The target was a ricin B lectin domain-containing protein from Streptomyces, and the sequence used may represent just one domain of it.

Target sequence: MKFSRTLGVAAAAVALIGISDVTANASGSRFIKSVYSDKCAGVGSEWGNGAPVIQWTCNPNARDQSWLFVPTTDANGARAYFLKNDHSGKCMGVGSELGNGAPAIQYSCNGSVDEKWWYANGVFRNVYSGKCLGTGSEKGQGARLIQWSCNGAVDELFAISPGPN

Starting binder, a 70-residue helical minibinder: MNLTPEEKKREIERYAREYAKIIIDMGLKLDDPAAYQIKLGLYLEMKSAGYANDDVVDALERVKELVKAQ

Modelled complex:
């Protein structure tokens, strides 16, 4: 079989491009890279409850940029995930601030719906807030990731790849 | 990659037009799930071809412009 590089993405658009394989992974962990900033979601040196999730230059050896996708479901049985940080042991979620621009945070993995995320097609949508993970206009080292109404913008698009072993 | 700046601009426009055409021909809005998949495909193809991230973002922003111009 030969894959054409021309409109092959149109065919892949009706098929799944290999965003990530969350089914069988010995590590179970992935980097989450912003298409907009080319930086990876991480926790840096601040990993207490409520600390913001940040973006930082991707480092293939950085455990704080490595997120275990733990399968769960929403209230209707649809697949969702907890995103557990391999360094802090905490889950990505939303705080009590649900407005556009509010930071994504890390918090003890407590099973709460605000720590559940739908993932598809490069987009992470929070099960509680209904908003999408994004960078906003910020590309800087250490800038917070945020939640924002899902609007199709490039800053809401992420690529995932295998984490460190 | 050894493209001149002018060649790079033409390639960025070509990628953007091809991917925008897919979105337009399928009747998708930019926030439709399939449109996200198409835009991620553009990202992956251009990164695979060796384009710097700013070039990829320029192409994706151009896709947005082309789709909205419909």
């Amino acid at each position: 079989m030969k894959f054409s590089r021309t409109l092959g993405v149109a065919a892949a658009a009706v098929a799944l491009i290999g965003i990530s394989d969350v089914t069988a992974n010995a590590s179970g962990s992935r980097f989450i890279k912003s298409v907009y900033s080319d930086k990876c979601a991480g926790v840096g040196s601040e990993w207490g409850n409520g600390a913001p999730v940040i973006q930082w230059t991707c480092n293939p050896n950085a455990r704080d940029q490595s997120w275990l996708f733990v399968p769960t479901t929403d209230a209707n049985g649809a697949r969702a995930y907890f995103l557990k940080n391999d360094h802090s042991g905490k889950c990505m979620g939303v705080g009590s601030e649900l407005g556009n621009g509010a930071p994504a945070i890390q918090y003890s993995c407590n099973g709460s719906v605000d720590e559940k995320w739908w993932y598809a097609n490069g987009v992470f949508r929070n099960v509680y807030s209904g908003k999408c993970l994004g960078t906003g206009s910020e590309k800087g080292q250490g800038a917070r990731l945020i939640q924002w109404s899902c609007n199709g913008a490039v800053d809401e698009l992420f690529a995932i790849s295998p984490g460190p072993n | 990659m050894n493209l001149t700046p002018e060649e790079k601009k033409r390639e960025i426009e070509r990628y953007a037009r091809e991917y925008a055409k897919i979105i337009i021909d399928m009747g998708l809005k930019l926030d439709d799930p399939a449109a996200y998949q198409i835009k991620l495909g553009l990202y992956l193809e251009m990164k695979s071809a060796g384009y710097a991230n700013d070039d990829v973002v320029d192409a994706l922003e151009r896709v947005k412009e082309l789709v909205k111009a419909q």

The site was a patch of loops and strands, where the target presented hydrophobic side chains (Val35, Val123, Val154, Leu157, Ala159), charged ones (Asp38, Lys139) and exposed backbone at Gly152. The binder met it mainly with its second and third helices. All structures and binding effects described here were computed, not measured. Substitutions always refer to the binder, and each variant was built on the reference, the best design up to that point.

## Variant 1

The Pro33Ala/Tyr36Asn/Glu61Leu variant was predicted to bind far better than the starting design. On helix 2, Pro33 had only grazed the target's Asn121, whereas Ala33 made a backbone hydrogen bond to it, plausibly because alanine has the amide hydrogen that proline lacks. Asn36 stayed against the target's Val123 but gave up the tyrosine's contact and hydrogen bond with Gly152. On helix 3, Leu61 removed a charge beside the target's hydrophobic Val154, though contact remained light. The credit could not be divided, and all three substitutions entered the reference.

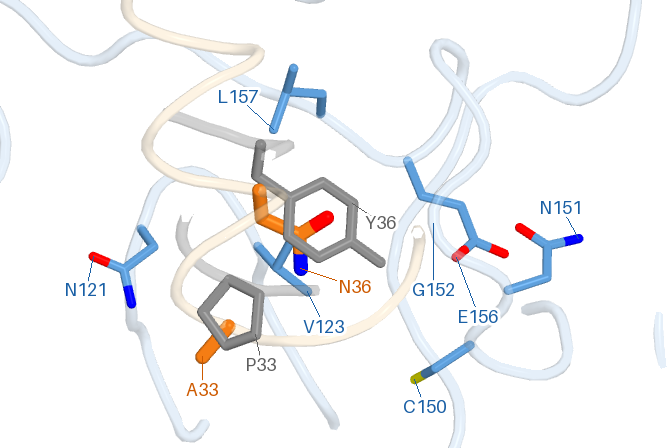
Tyr36Asn and Pro33Ala near the target's Asn121, Val123 and Gly152, with old side chains gray, new ones orange and target residues blue. Each close-up shows one of several predicted models, with close polar atoms joined by dashes; the discussion ignores those that don't recur across predictions.

## Variant 2

With Glu18Ala/Gln37His/Lys39Met engineered in, the binder was modelled as a looser partner. His37 gained hydrogen bonds to the target's Asn121 and Ile17 backbone, but Ala18, on helix 1, lost contact with the target's Val9. Met39, on helix 2, could not reproduce the lysine's hydrogen bond to the target's Gly152 backbone. That loss may have mattered, even though the binder's Lys64 picked up a bond there.

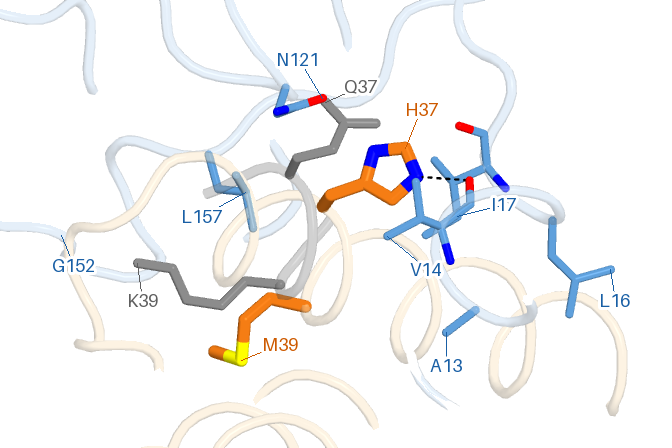
Gln37His and Lys39Met with the target's Val14, Ile17, Asn121, Gly152 and Leu157.

## Variant 3

On making Asp25Glu/Leu44Phe/Lys64Asn, predicted binding went up. Position 25, on helix 1, remained out of contact. Phe44, on helix 2, rested on the target's Ala159, where leucine had merely brushed the target's Leu16. Asn64, on helix 3, hydrogen-bonded to the target's Gly152 backbone, where lysine had made no lasting contact. The pose shifted, bringing the binder's Asn36, Leu40 and Leu61 against the target's Leu157, Asn121 and Val154, respectively, while Leu40 left Ala159. The gain may have come from this reseating as a whole, and the variant became the reference.

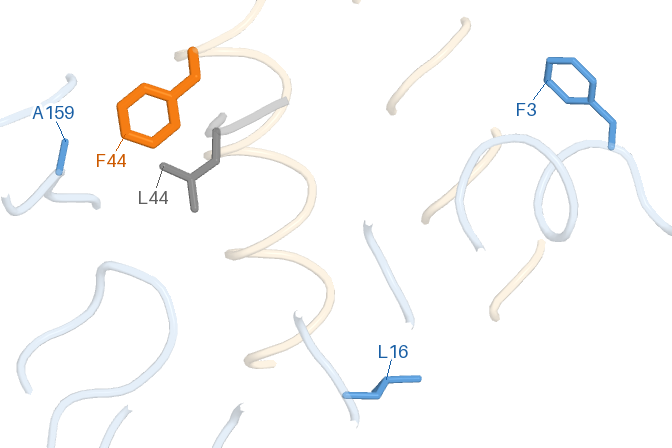
Leu44Phe with the target's Phe3, Leu16 and Ala159.

## Variant 4

Gln37Leu/Leu40His/Tyr43Val was computed to be a far worse binder than the reference. Midway along helix 2, Tyr43 had lain against the target's Val35 and hydrogen-bonded to its Lys33 and Asp38. Valine, short and nonpolar, kept only a trace of the Val35 contact. Leu37 lost the target's Ala15, and His40 traded the target's Asn121 for neighbouring contacts, including a bond to the Phe158 backbone. These apparently did not compensate.

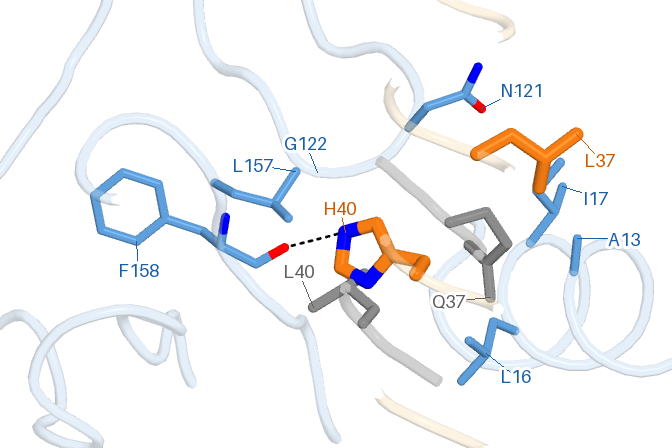
Leu40His and Gln37Leu with the target's Asn121, Gly122, Leu157 and Phe158.

## Variant 5

The predicted grip of Gln37Arg/Phe44Leu/Leu61Ile neither tightened nor loosened, so the reference stood. Arg37 kept the target's Asn121 and exchanged Ala15 for Ile17. Leu44 let go of the target's Ala159, and Ile61 only skimmed its Val154. Unless the arginine offset these losses, neither hydrophobic contact was essential.

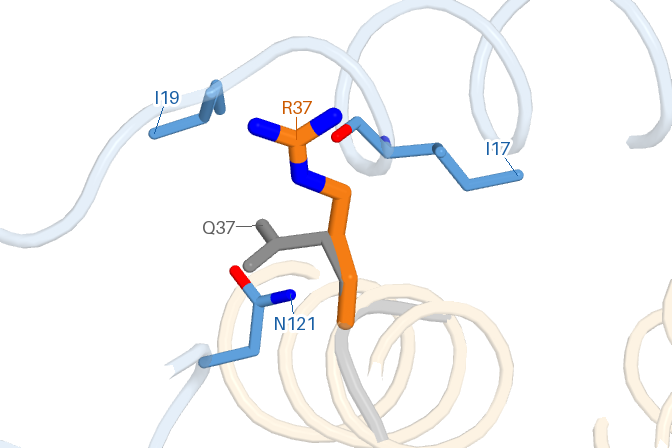
Gln37Arg with the target's Ile17, Ile19 and Asn121, the old binder laid onto the new pose.

## Variant 6

For Ala34Met/Lys39Ser/Asn64Gln, the modelled interface was weaker. Gln64 preserved the hydrogen bond to the target's Gly152 backbone, but Ser39 lost its own, probably for lack of reach. Met34, on helix 2, gave up alanine's slight contact with the target's Asn121. The pose also moved, separating the binder's Asn36 and Leu61 from the target's Leu157 and Val154.

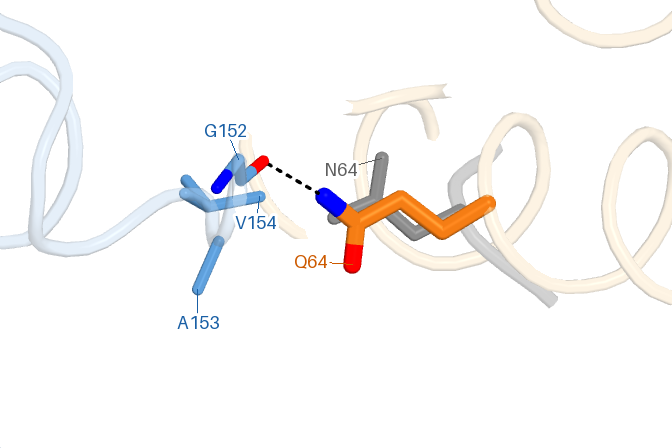
Asn64Gln with the target's Gly152, Ala153 and Val154.

## Variant 7

Introducing Glu25Arg/Lys39Leu/Tyr43Ser gave a far looser partner in the prediction. The complex could not be placed reliably, so the new contacts were unknown. Glu25 had been outside the interface, making the likelier cause the joint removal of Lys39 and Tyr43, which had anchored helix 2 to the target's Gly152 and to its Lys33 and Asp38.

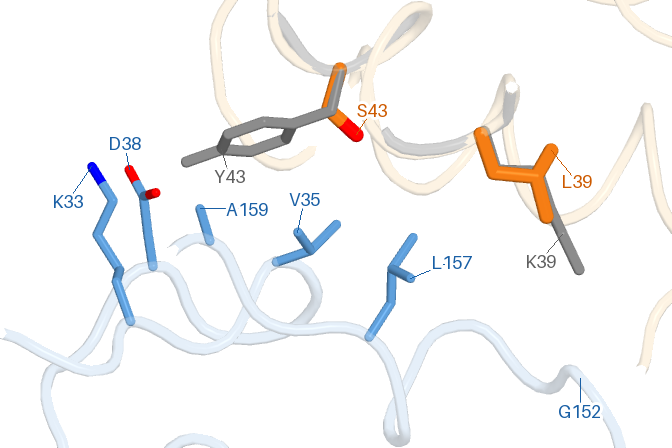
Tyr43Ser and Lys39Leu laid onto the reference pose, with the target's Lys33, Val35, Asp38 and Gly152.

## Variant 8

With Gln37Leu/Lys39Phe/Leu40Ile, computed binding fell sharply. Leu37 swapped the target's Ala15 for Val14, and Phe39 leaned on the target's Leu157 instead of bonding to Gly152. Ile40 made only glancing contacts where leucine had sat against the target's Asn121 and Leu157, perhaps because isoleucine branches too near the backbone. In the shifted pose the binder's Asn64 also lost its bond to the target's Gly152.

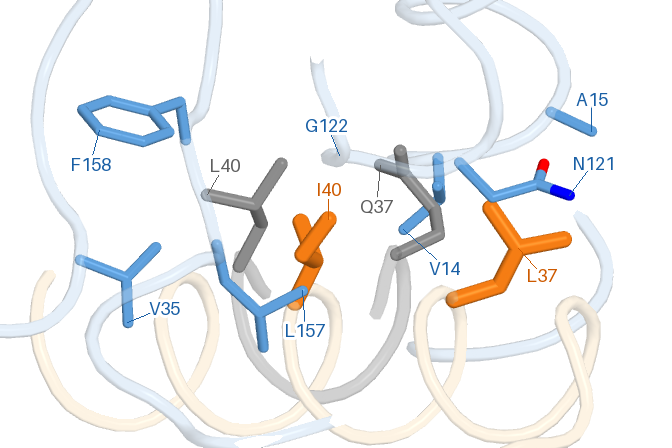
Leu40Ile and Gln37Leu with the target's Val14, Asn121, Gly122, Leu157 and Phe158.

## Variant 9

Glu25Trp/Asp31Ile/Tyr43Leu was predicted to be a much poorer binder than the reference. Trp25 reached the target's Phe3, and Ile31, in the loop before helix 2, kept the contact with the target's Asn151. Leu43, however, lost the tyrosine's hydrogen bonds and hardly met the target's Val35, while the binder's Phe44 came away from the target's Ala159. Hydrophobic bulk alone seemed a poor replacement for tyrosine.

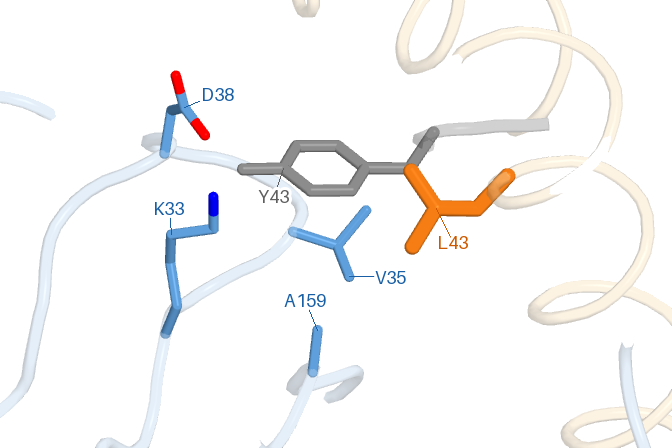
Tyr43Leu with the target's Lys33, Val35, Asp38 and Ala159.

## Variant 10

The modelled grip of Lys9Glu/Glu25Asp/Leu40Ser loosened. Neither helix 1 position touched the target before or after, which pointed to position 40. Serine bonded to the target's Asn121 backbone but gave up leucine's packing against that residue and Leu157. The binder's Tyr43 and Lys47 also lost their links to the target's Asp38, suggesting that Leu40 helped seat the helix.

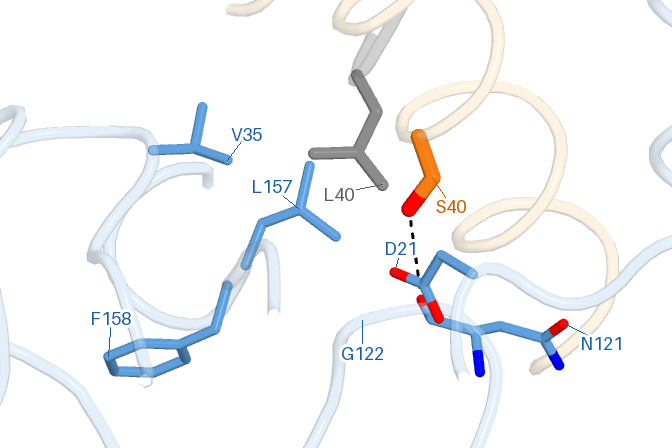
Leu40Ser with the target's Val35, Asn121, Gly122 and Leu157.

## Variant 11

Tyr43His/Phe44Trp/Leu61Phe had a weaker predicted interface. Trp44 retained the target's Ala159, and Phe61 added the target's Tyr36 to its Val154 contact. His43 still covered the target's Val35 but, being shorter than tyrosine, bonded to neither Lys33 nor Asp38. The binder's Lys47 also lay near the target's Lys33, a potentially repulsive pairing.

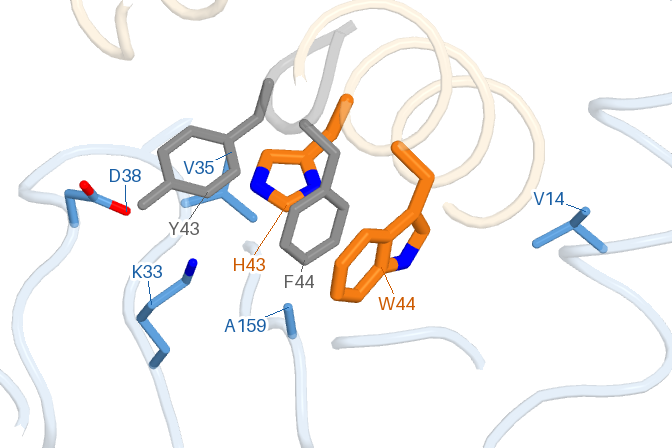
Tyr43His and Phe44Trp with the target's Lys33, Val35, Asp38 and Ala159.

## Variant 12

Engineering in Lys21Arg/Glu25Leu/Ala33Gly left the binder an essentially unchanged partner in the model, and it was not carried forward. Positions 21 and 25, on helix 1, stayed clear of the target. Gly33 kept the backbone bond to the target's Asn121, which needs no side chain. A shift in pose took the binder's Asn36 off the target's Leu157 and Leu40 off its Asn121, without evident cost.

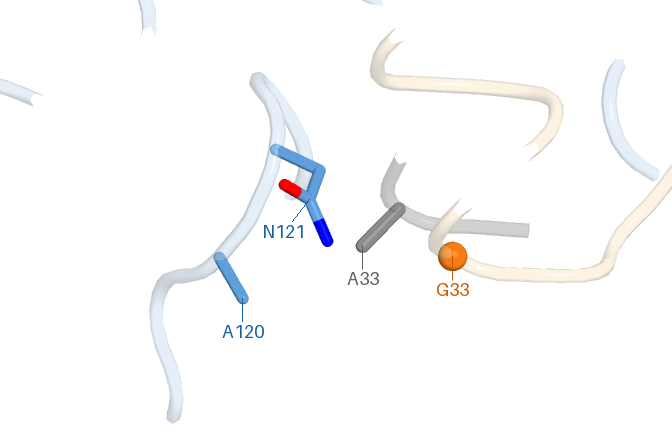
Ala33Gly with the target's Ala120 and Asn121.

## Variant 13

On making Gln37Leu/Leu40Ile/Tyr43Phe, predicted binding dropped steeply. Phe43 remained on the target's Val35 but had no hydroxyl for Lys33 and Asp38. Ile40 again only skirted the surface that leucine had covered, and Leu37 lost the target's Ala15. These conservative-looking changes probably damaged polar anchoring and fit together.

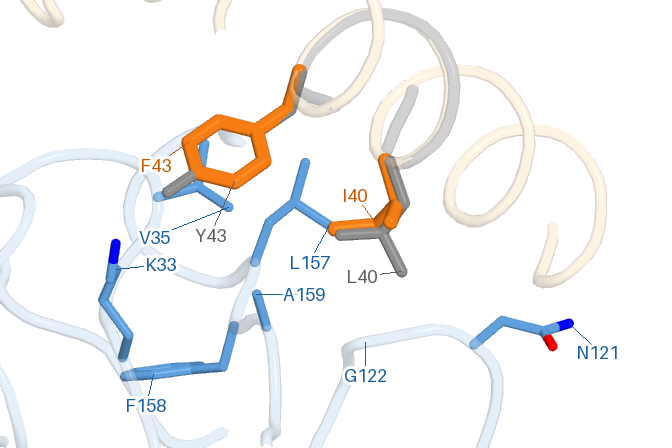
Leu40Ile and Tyr43Phe with the target's Lys33, Val35, Asn121 and Leu157.

## Variant 14

Lys21Pro/Ile22Glu/Lys47Ile was computed to bind about as well as the reference, which was retained. Pro21 made no contact, and Glu22, beside it on helix 1, just brushed the target's Thr6 and Leu7. Ile47, on helix 2, abolished the salt bridge to the target's Asp38, and the binder's Tyr43 lost its bond to the same residue. Those links therefore looked dispensable, at least while the tyrosine still held the target's Lys33 and Val35.

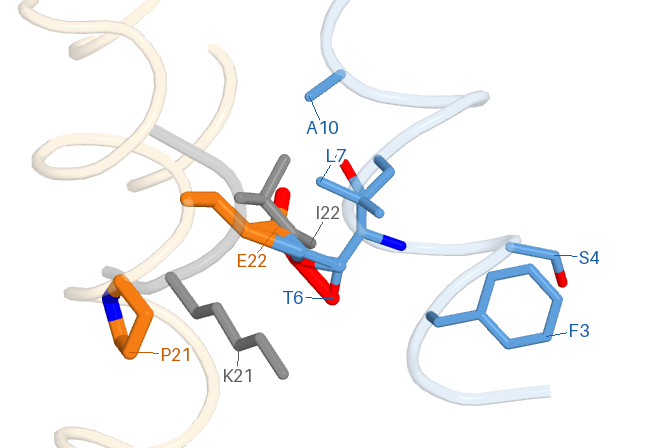
Ile22Glu and Lys21Pro with the target's Phe3, Thr6 and Leu7.

## Variant 15

The predicted grip of Asp31Lys/Asn36Tyr/Phe44Leu slackened. Lys31 stayed against the target's Asn151, while Leu44 lost its Ala159. The restored binder Tyr36 hydrogen-bonded to the target's Gly152 backbone and Glu156, but the pose moved and the binder's Ala33 and Tyr43 lost their bonds to the target's Asn121 and Asp38. As Phe44Leu had been tolerated earlier, the bulky tyrosine or the charge reversal at 31 was the more likely cause.

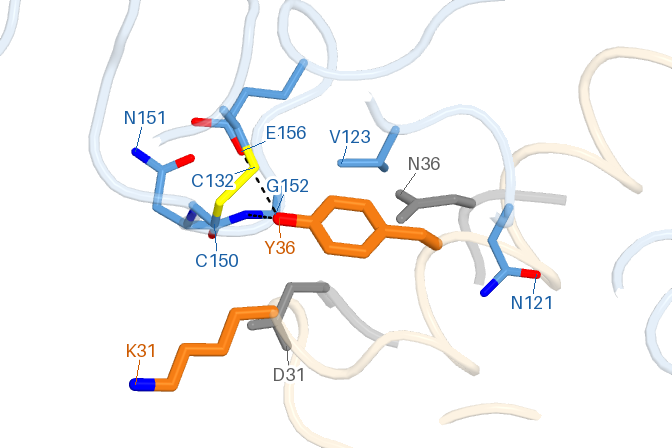
Asn36Tyr and Asp31Lys with the target's Val123, Asn151, Gly152 and Glu156.

## Variant 16

The Met26Lys/Ala33Glu/Ala52Ser interface was predicted to bind no differently, leaving the reference in place. Position 26 on helix 1 and position 52 in the loop before helix 3 remained out of contact. Glu33 kept the backbone bond to the target's Asn121 and added contact with Ala120. The pose shifted, and the binder's Asn53 lost its bond to the target's Val35 backbone, with no net effect.

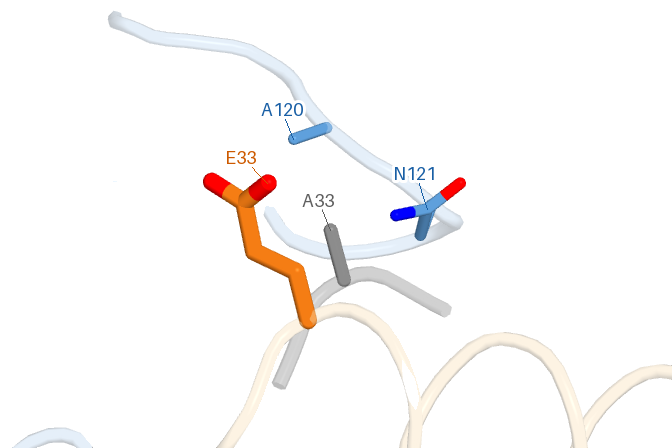
Ala33Glu with the target's Ala120 and Asn121.

## Variant 17

With Leu30Pro/Lys39Glu/Leu61Ser built in, the target was expected to find the binder a far looser partner. Glu39 lost the bond to the target's Gly152 backbone, as a carboxylate cannot donate to a carbonyl the way lysine can. Ser61 retained little contact with the target's Val154. Pro30 was as peripheral as the leucine had been, though it may have constrained the loop before helix 2.

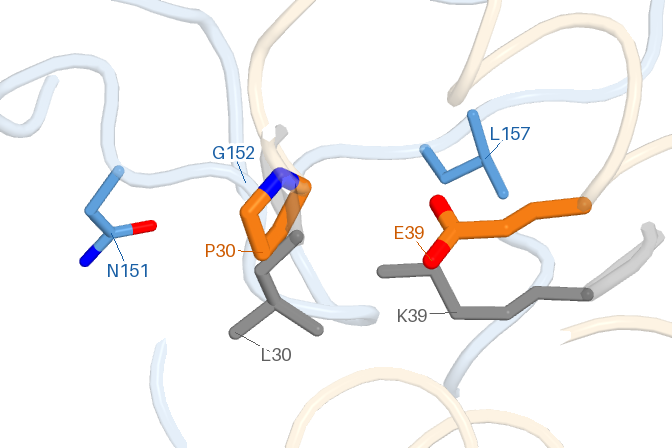
Lys39Glu and Leu30Pro with the target's Asn151, Gly152 and Leu157.

## Variant 18

With Asp31Thr/Ala33Tyr/Leu60Val, modelled binding went down a long way. Thr31 still met the target's Asn151, Tyr33 kept the backbone bond to its Asn121 and added Ala120, and Val60, on helix 3, still lay against its Val154. The pose shifted and the binder's Tyr43 released the target's Asp38, but that loss had been tolerated before. The contacts did not explain so large a drop.

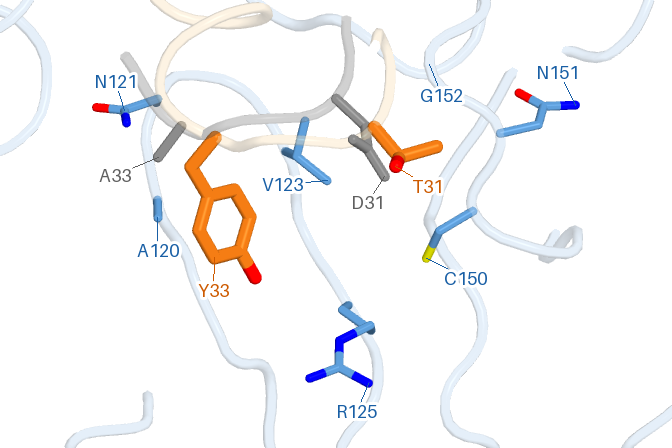
Asp31Thr and Ala33Tyr with the target's Ala120, Asn121 and Asn151.

## Variant 19

Gln37Phe/Tyr43Phe/Lys47Tyr was predicted to be a worse binder than the reference. In a shifted pose, Phe37 added the target's Ile19 to its contacts, and Phe43 lay across the target's Val35 and Ala159 without hydrogen bonding. Tyr47 gave up the salt bridge to the target's Asp38. Since that bridge had seemed expendable, the missing hydroxyl at 43 was the stronger suspect.

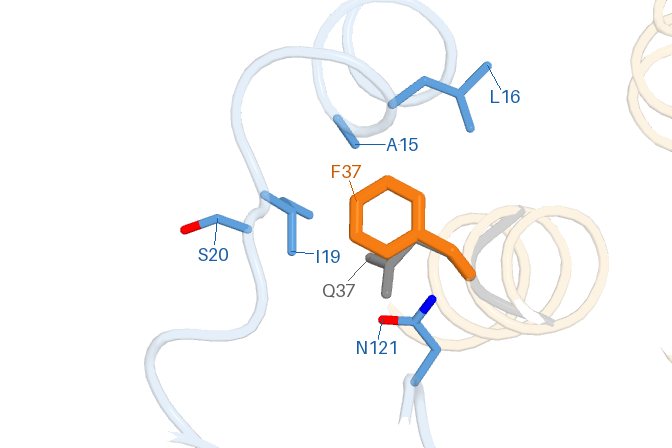
Gln37Phe with the target's Ala15, Ile19 and Asn121, the old binder laid onto the new pose.

## What the predictions favored

The best design overall was variant 3, carrying Asp25Glu/Pro33Ala/Tyr36Asn/Leu44Phe/Glu61Leu/Lys64Asn. It was predicted to bind far better than the start, with a confidently modelled interface.

Final sequence: MNLTPEEKKREIERYAREYAKIIIEMGLKLDDAAANQIKLGLYFEMKSAGYANDDVVDALLRVNELVKAQ

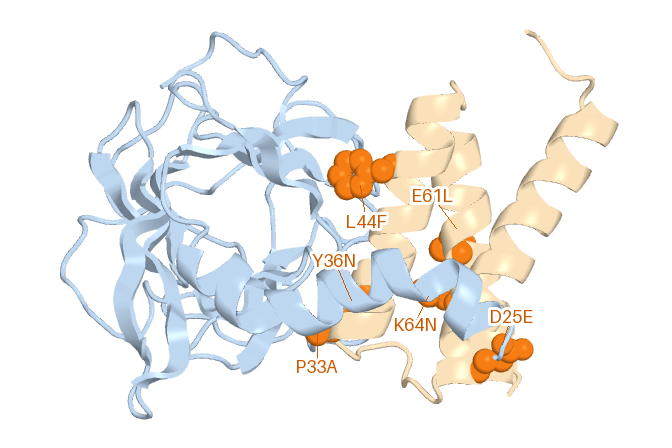
The final complex, with the target pale blue, the binder pale orange and side chains that differ from the start as orange spheres.

The predictions favored a helix 2 built around Lys39, Leu40 and Tyr43. Position 39 suited a long hydrogen-bond donor for the target's Gly152 backbone, and position 40 a leucine fitted against its Asn121 and Leu157. Position 43 suited a ring over the target's Val35 with a hydroxyl reaching Lys33. Every variant that replaced any of these fared worse, although each carried other substitutions too.

Around that core, the models favored a free backbone amide at 33, with alanine, glycine and glutamate all tolerated, and tentatively asparagine over tyrosine at 36. On helix 3 they favored aliphatic residues at 60 and 61 facing the target's Val154, and an amide at 64 for its Gly152 backbone. The binder's Asn53, Asp54 and Val57 met the target's Val35 backbone, Lys139 and Tyr36, respectively, but were never varied. Positions 44 and 47 and the noncontacting sites on helix 1 appeared more forgiving, and position 37 accepted arginine. The main thing to avoid, on these predictions, was trading the polar anchors at 39 and 43 for hydrophobic bulk, or putting a β-branched or polar residue at 40.